A surface that mixes small hydroxyl side chains, exposed hydrophobic groups and charges of both signs poses a chemical problem: a binder must cover the nonpolar parts while compensating the polar ones for the water they lose. The site considered here, a helix and adjoining loops on a response regulator receiver domain-containing protein from Terriglobus, was such a surface.

Target sequence: MKAYNVLVIDDNRARCQGLAELLTLQGFEAYAEFGGTEGIARARSLRPDAVLLDLHMPDMDGVEVMTMLRDDPSMQSVAIILLTAEGSPVSTHGSDAFLTFPFETTTLTSVLLGCIMRRKQTK

Starting minibinder, 71 residues: SSLRYWVRELRTLHNAFPLSVEDFIDMAEAYIEHGDEEDAENAREWLELIKYIASAMEEALDKIEEALRAL

Folding the sequences together gives this model.
């Protein structure tokens, strides 16, 4: 059966690749993009089931990426999960959830699937 | 602390539930009433996810219990 597509957007290449590899092991089809601009372009072409989006990217922060994706009508079905090293991100409006490092693999998978399925249920 | 970590994990898992229990029951009742193939597939998907999240929550609860015993 075809797995859900997940795009990881994080300018920390090792972390981004590591998350994509972890998600692949969990049965997702995971893709990595290492910047906000590249991430937005890839999200639009791929139209993934979910985006894992790092909040703290130096060139274009994750809130900016999230806003641009949510303003795009073709991205309404895409779940957006924010990743942060801090427990209380200032702006989480527009995202479906957030995860604070560190977290368990099962927590990551649970959040992704829950958000994806919720988007499938609701318009 | 270990307690703080697992309490946060539990909260995150609770918030990950995609449907309320009532919404799941509504989906199950629709399947019973109609036998609709789409409703049955949706119910199976949600059940698997709910069981997955419930298992993760049980682990977190076990860790919390362990942390409390260390106090």
């Amino acid at each position: 059966m075809k797995a859900y597509n997940v795009l990881v957007i994080d300018d920390n290449r090792a972390r981004c690749q590591g998350l994509a590899e972890l998600l692949t092991l969990q049965g997702f089809e995971a893709y990595a993009e290492f910047g906000g601009t590249e991430g937005i372009a890839r999200a639009r072409s791929l139209r993934p089931d979910a985006v894992l989006l790092d909040l703290h990217m130096p060139d274009m922060d994750g809130v900016e990426v999230m806003t641009m994706l949510r303003d795009d009508p073709s991205m309404q079905s895409v779940a957006i999960i924010l990743l942060t090293a801090e427990g209380s991100p200032v702006s989480t409006h527009g995202s479906d959830a957030f995860l604070t490092f560190p977290f368990e693999t099962t927590t990551l998978t649970s959040v992704l699937l829950g958000c994806i399925m919720r988007r499938k249920q609701t318009k | 602390s270990s307690l703080r970590y697992w309490v946060r994990e539990l909260r995150t898992l609770h918030n990950a539930f995609p449907l309320s229990v009532e919404d799941f029951i509504d989906m199950a009742e629709a399947y019973i009433e109609h036998g609709d193939e789409e409703d049955a597939e949706n119910a199976r998907e949600w059940l698997e996810l709910i069981k997955y999240i419930a298992s993760a929550m049980e682990e977190a609860l076990d860790k919390i219990e362990e942390a409390l015993r260390a106090l």

Helix 1 of the binder initially lay against the target loop around P102 to E104 and the following helix, while helix 2 followed that target helix from T109 to Q121. A script chose the swaps, and each design was compared with the baseline, the best design up to that point. All structures and binding effects described here were predicted, and none was measured.

## Design 1: M27Y and N42Y

For M27Y with N42Y, the predicted binding verdict was favorable. Binder M27 had only grazed target Q121, and N42 had no stable partner. Both tyrosines rested against Q121, and Y27 hydrogen-bonded to its backbone. Elsewhere, binder R8 and D23 gained salt bridges to target E86 and R118, respectively, while binder A16 and F17 lost their backbone bonds to R118. Fuller coverage of Q121 plausibly helped, although neither swap could be credited alone. Both entered the baseline.

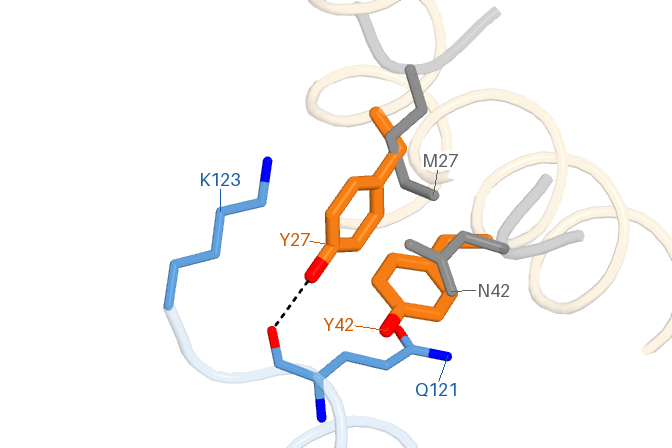
M27Y and N42Y near target Q121 and K123, with old side chains in gray, new ones in orange and target residues in blue. Only one of the repeated predictions is pictured each time, with dashes for its possible hydrogen bonds; the description keeps to bonds found in a majority of the models.

## Design 2: R8L

Against the baseline, the R8L variant lost on predicted affinity. From helix 1, the arginine had formed a salt bridge with target E86, leaned on T100 and hydrogen-bonded to the P102 backbone. Leucine, shorter and without a polar tip, made no lasting contact, which probably explained the loss. R8 was retained.

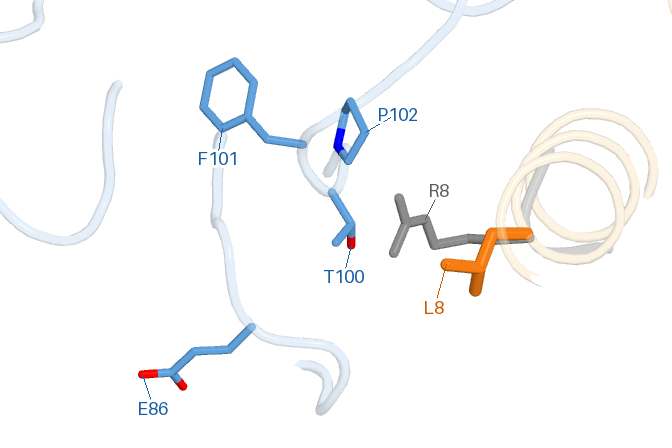
R8L beside target E86, T100, F101 and P102.

## Design 3: E9V and Y42F

Our model suggested that E9V with Y42F severely hindered recognition of the target. Binder E9 had nestled against target F103, E104 and T107, hydrogen-bonding to the E104 backbone and to T107, while binder Y42 had covered Q121. The variant could not be placed reliably, so its contacts were unknown. A valine side chain cannot form hydrogen bonds, making E9V the likelier cause, but the swaps were not separated here. Neither was kept.

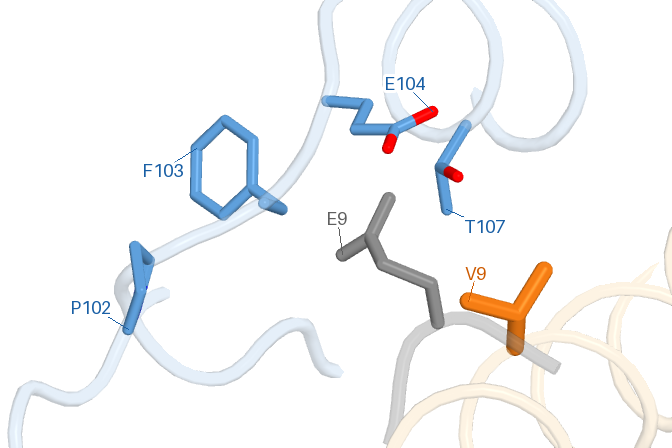
E9V with target P102, F103, E104 and T107.

## Design 4: E9D

Predicted affinity for the E9D variant went down sharply. Aspartate still touched and hydrogen-bonded to target T107, but lost the packing against F103 and E104 and the bond to the E104 backbone. Farther away, binder L49 lost contact with target M117. Because the charge was unchanged, the result suggested that glutamate's extra methylene let it span the target's loop and helix. The baseline kept E9.

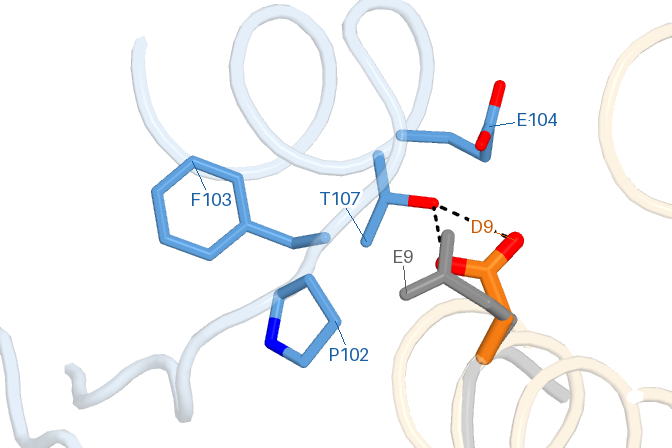
E9D with target P102, F103, E104 and T107.

## Design 5: L13Y

L13Y, when placed in the baseline, shifted predicted binding unfavorably. The leucine, on helix 1, had rested on target T107. Tyrosine contacted and hydrogen-bonded to both T106 and T107, but binder E9 lost its packing against T107. The larger ring may have crowded this neighbor, one helical turn away, at a cost the new bonds did not repay. The swap was dropped.

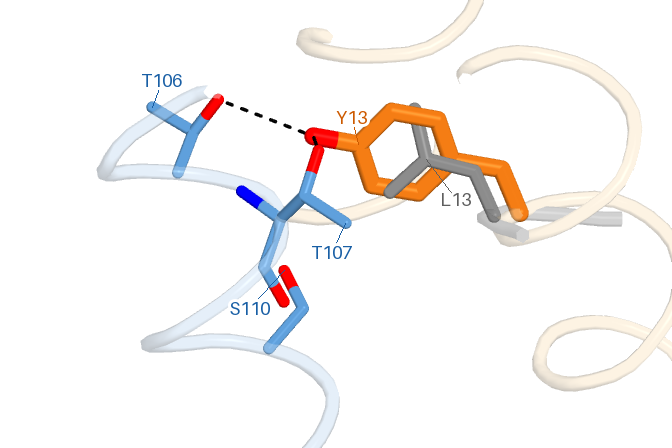
L13Y near target T106, T107 and S110.

## Design 6: E9D and Y42L

Modeling suggested that, upon E9D and Y42L, the binder lost much of its affinity. Binder D9 held only a hydrogen bond to target T107, L42 gave up the tyrosine's contact with Q121, and the binder shifted on the target. E9D alone had already been very costly, so the share due to Y42L remained unclear. Both were discarded.

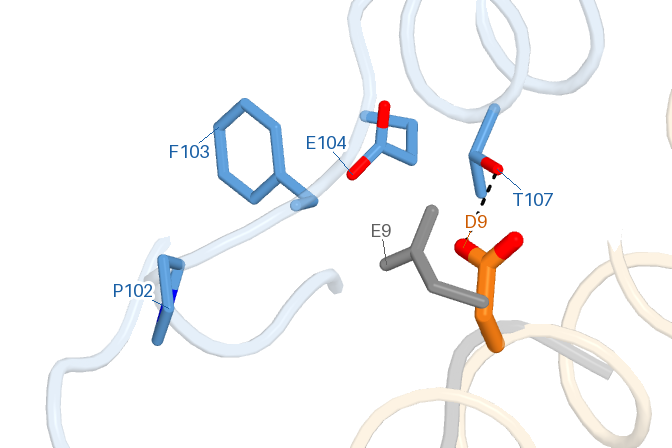
E9D beside target P102, F103, E104 and T107.

## Design 7: E45D and I53T

For the helix 2 swaps E45D and I53T, the computed verdict on binding was favorable. Binder I53 had simply pressed against target S110, whereas threonine kept that contact and added a hydrogen bond. D45 lost the glutamate's bond to target Q121 and only brushed target M1 and M117. Giving the serine a polar partner was a plausible source of the gain, although neither swap was tested alone. Both were carried forward.

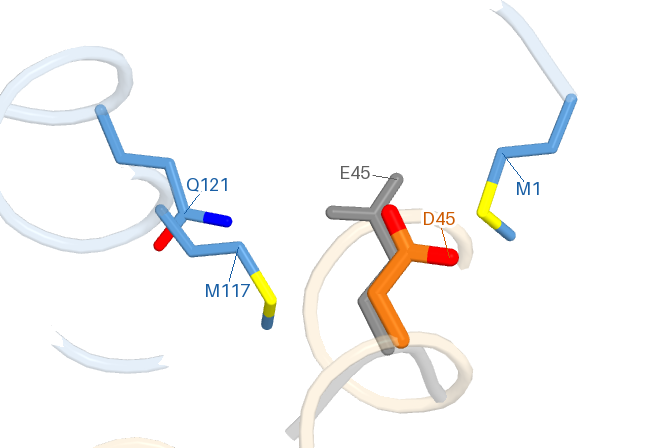
E45D near target M1, M117 and Q121.

## Design 8: E9N and L19F

The variant carrying E9N and L19F lost to the baseline on modeled affinity. Asparagine preserved the hydrogen bonds to target T107 and the E104 backbone, but no longer packed against F103 or T107. Binder position 19 skimmed target R118 before and after. Shorter reach at position 9 again seemed the likelier explanation, even though the amide removed a negative charge near E104. Neither swap was adopted.

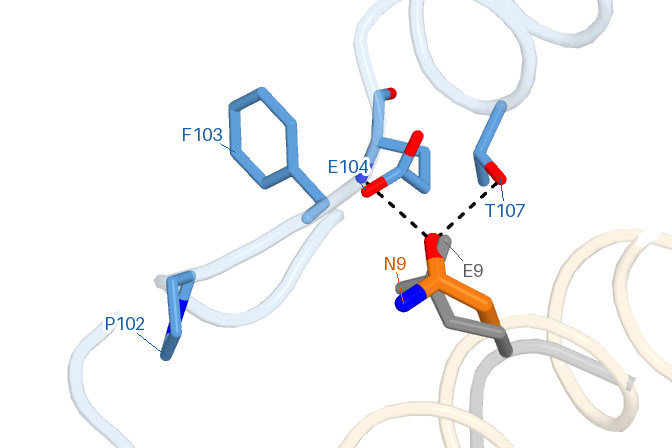
E9N with target P102, F103, E104 and T107.

## Design 9: L49Y and A56Q

Our model indicated that L49Y with A56Q greatly impaired recognition. Binder L49 had sat on the hydrophobic target pair L113 and M117; tyrosine also reached G114 and S110, bonding to the latter's backbone. Q56 contacted and hydrogen-bonded to target T106, which alanine had scarcely reached. However, binder Y52 and T53 lost their packing against T106 and S110, respectively. The added bulk may have disturbed the seating of helix 2, and the pair was rejected.

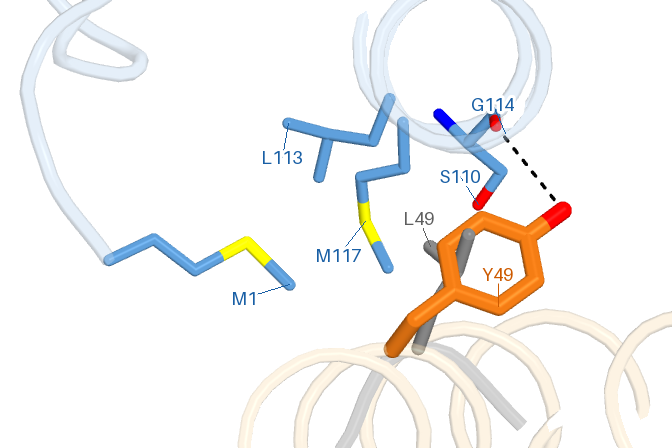
L49Y among target S110, L113, G114 and M117.

## Design 10: Y5H

Predicted affinity for the Y5H variant stayed about the same. On helix 1, Y5 had lain across target P102, F103 and E104, bonding to both the side chain and backbone of E104. Histidine kept the P102 contact and the side-chain bond, so a smaller polar ring appeared sufficient. With no clear gain, Y5 remained.

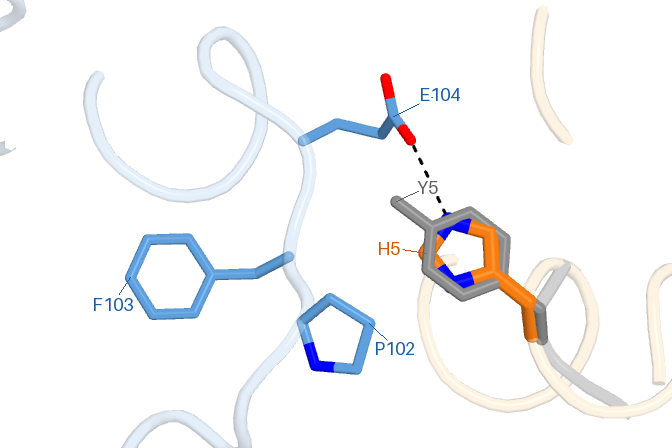
Y5H beside target P102, F103 and E104.

## Design 11: Y5R and D45M

Introduced together into the baseline, Y5R and D45M moved computed binding in an unfavorable direction. Binder R5 stayed against target P102 and formed a salt bridge with E104, but lost the tyrosine's wider loop contacts. M45 settled on target M117, which aspartate had hardly touched. Losing the ring at position 5 may have mattered, but the contacts did not identify the cause. The baseline was unchanged.

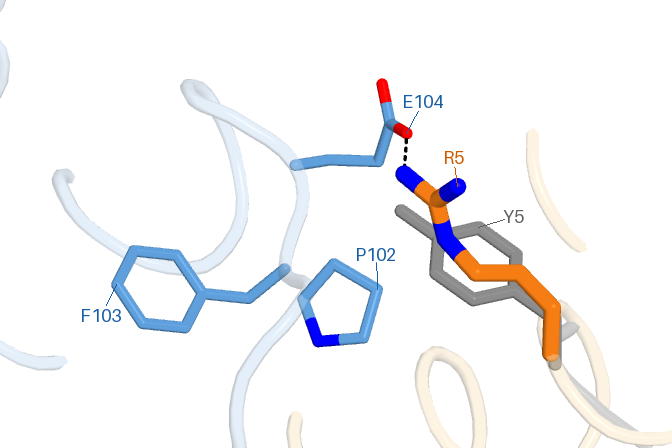
Y5R beside target P102, F103 and E104.

## Design 12: R4E and L19E

Modeling suggested that, after R4E and L19E on helix 1, the binder roughly retained its affinity. Position 4 lost a marginal contact with target E86, while position 19 turned a glancing contact with target R118 into a salt bridge. The effects may have canceled, or the bridge may have been worth little, as is common for exposed ion pairs. Neither swap was kept.

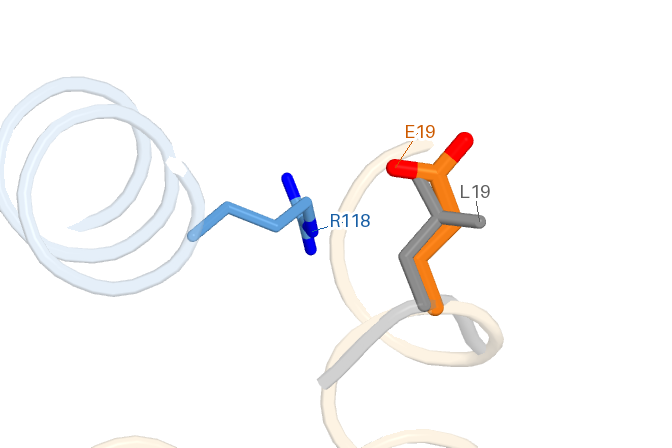
L19E with target R118.

## Design 13: E48K and Y52L

For E48K with Y52L, the predicted binding verdict was unfavorable. Binder Y52 had spread over target T106, T109 and S110, whereas leucine only grazed the last two, and binder T53 also lost its packing against S110. Position 48 gave up merely a faint contact with target M1. Removal of the broad aromatic face was therefore the more probable cause, and both swaps were set aside.

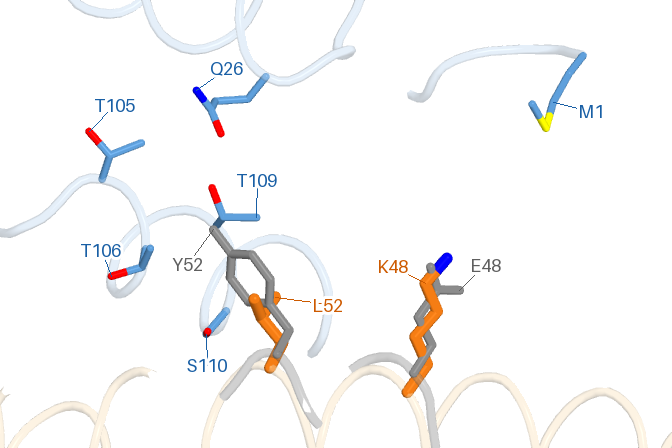
Y52L and E48K with target M1, Q26, T105, T106, T109 and S110.

## Design 14: E48L and A56P

Against the baseline, the variant with E48L and A56P lost heavily on predicted affinity. Binder L48 lacked the glutamate's slight contact with target M1. P56 met target T106 more fully than alanine had, while binder Y52 left T106 and hydrogen-bonded to T109. Proline has no backbone amide hydrogen and may have distorted helix 2, although the contacts alone did not explain so large a loss. Neither swap was retained.

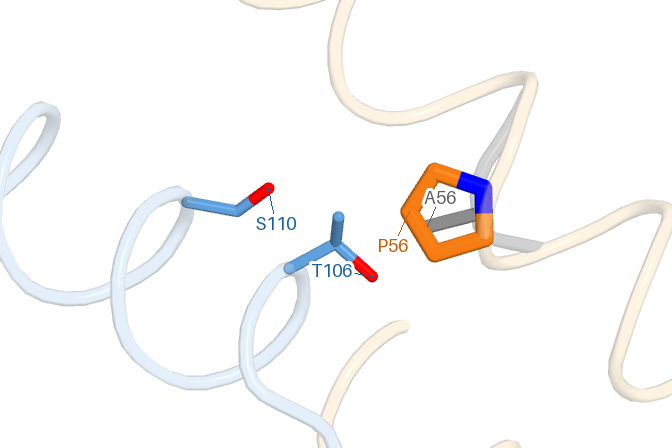
A56P near target T106 and S110.

## Design 15: S20Q

Our model suggested that S20Q enhanced recognition of the target. The serine, on helix 1, had made only slight contact with target R118. Glutamine reached target S110 and hydrogen-bonded to both its side chain and backbone, which apparently outweighed the loss of binder T53's packing there. A long side chain ending in an amide seemed well suited to this small polar residue. Q20 joined the baseline.

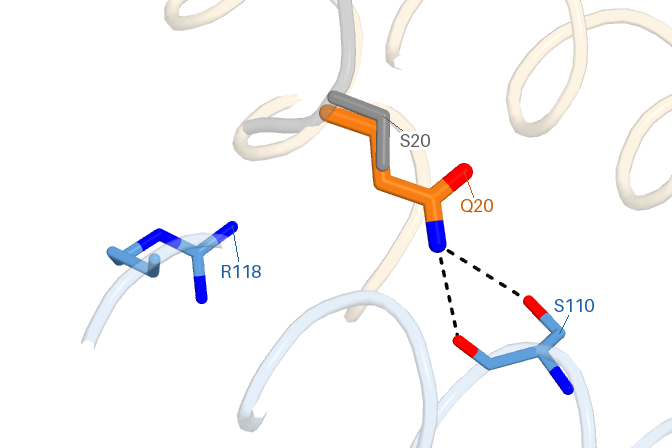
S20Q with target S110 and R118.

## Design 16: Y42F

Predicted affinity for the Y42F variant was essentially unchanged. Phenylalanine lay against target Q121 as tyrosine had, implying that the hydroxyl was dispensable. Although obtained on a later baseline, this result also pointed to E9V as the main liability in design 3. Y42 stayed.

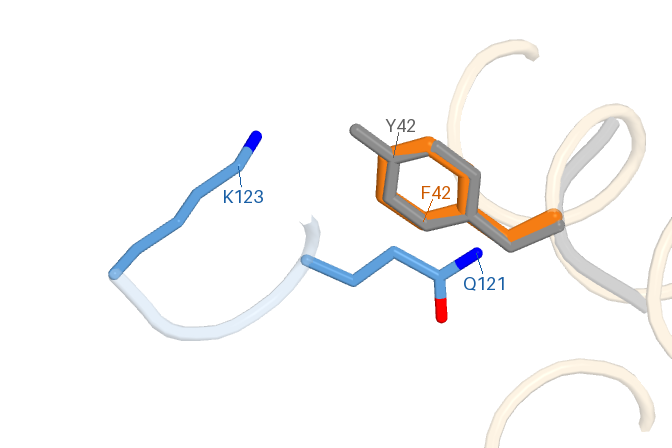
Y42F near target Q121 and K123.

## The final design and the target's preferences

Design 15 was the best overall, carrying M27Y, N42Y, E45D, I53T and S20Q. Its predicted binding was far better than that of the starting binder, and its interface was modeled with confidence.

Final sequence: SSLRYWVRELRTLHNAFPLQVEDFIDYAEAYIEHGDEEDAEYARDWLELIKYTASAMEEALDKIEEALRAL

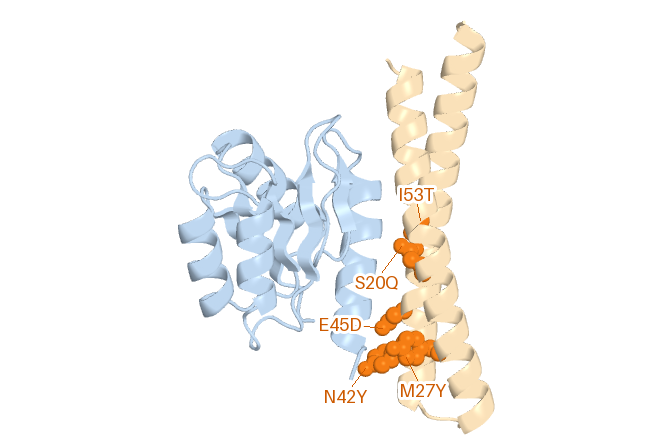
The final complex, with the target in pale blue, the binder in pale orange and side chains that differ from the start as orange spheres.

At the target's loops, the predictions favored glutamate at binder position 9, linking the E104 backbone to T107, and arginine at 8, reaching E86 and the P102 backbone. Tyrosine or histidine served at 5, and leucine was preferred to tyrosine at 13. Along the target helix, they favored glutamine at 20 as a partner for S110. Less directly, paired swaps supported threonine at 53 beside that serine, tyrosine at 52 over T106 and T109, leucine at 49 on L113 and M117, and aromatic rings at 27 and 42 around Q121. Binder W6, T12, D23 and W46 also contacted the target but were never varied.

The predictions disfavored shortening positions 8 or 9, as well as designs that enlarged 49 and 56 together or put proline in helix 2. Extra contacts often brought no predicted benefit when neighboring side chains lost their own.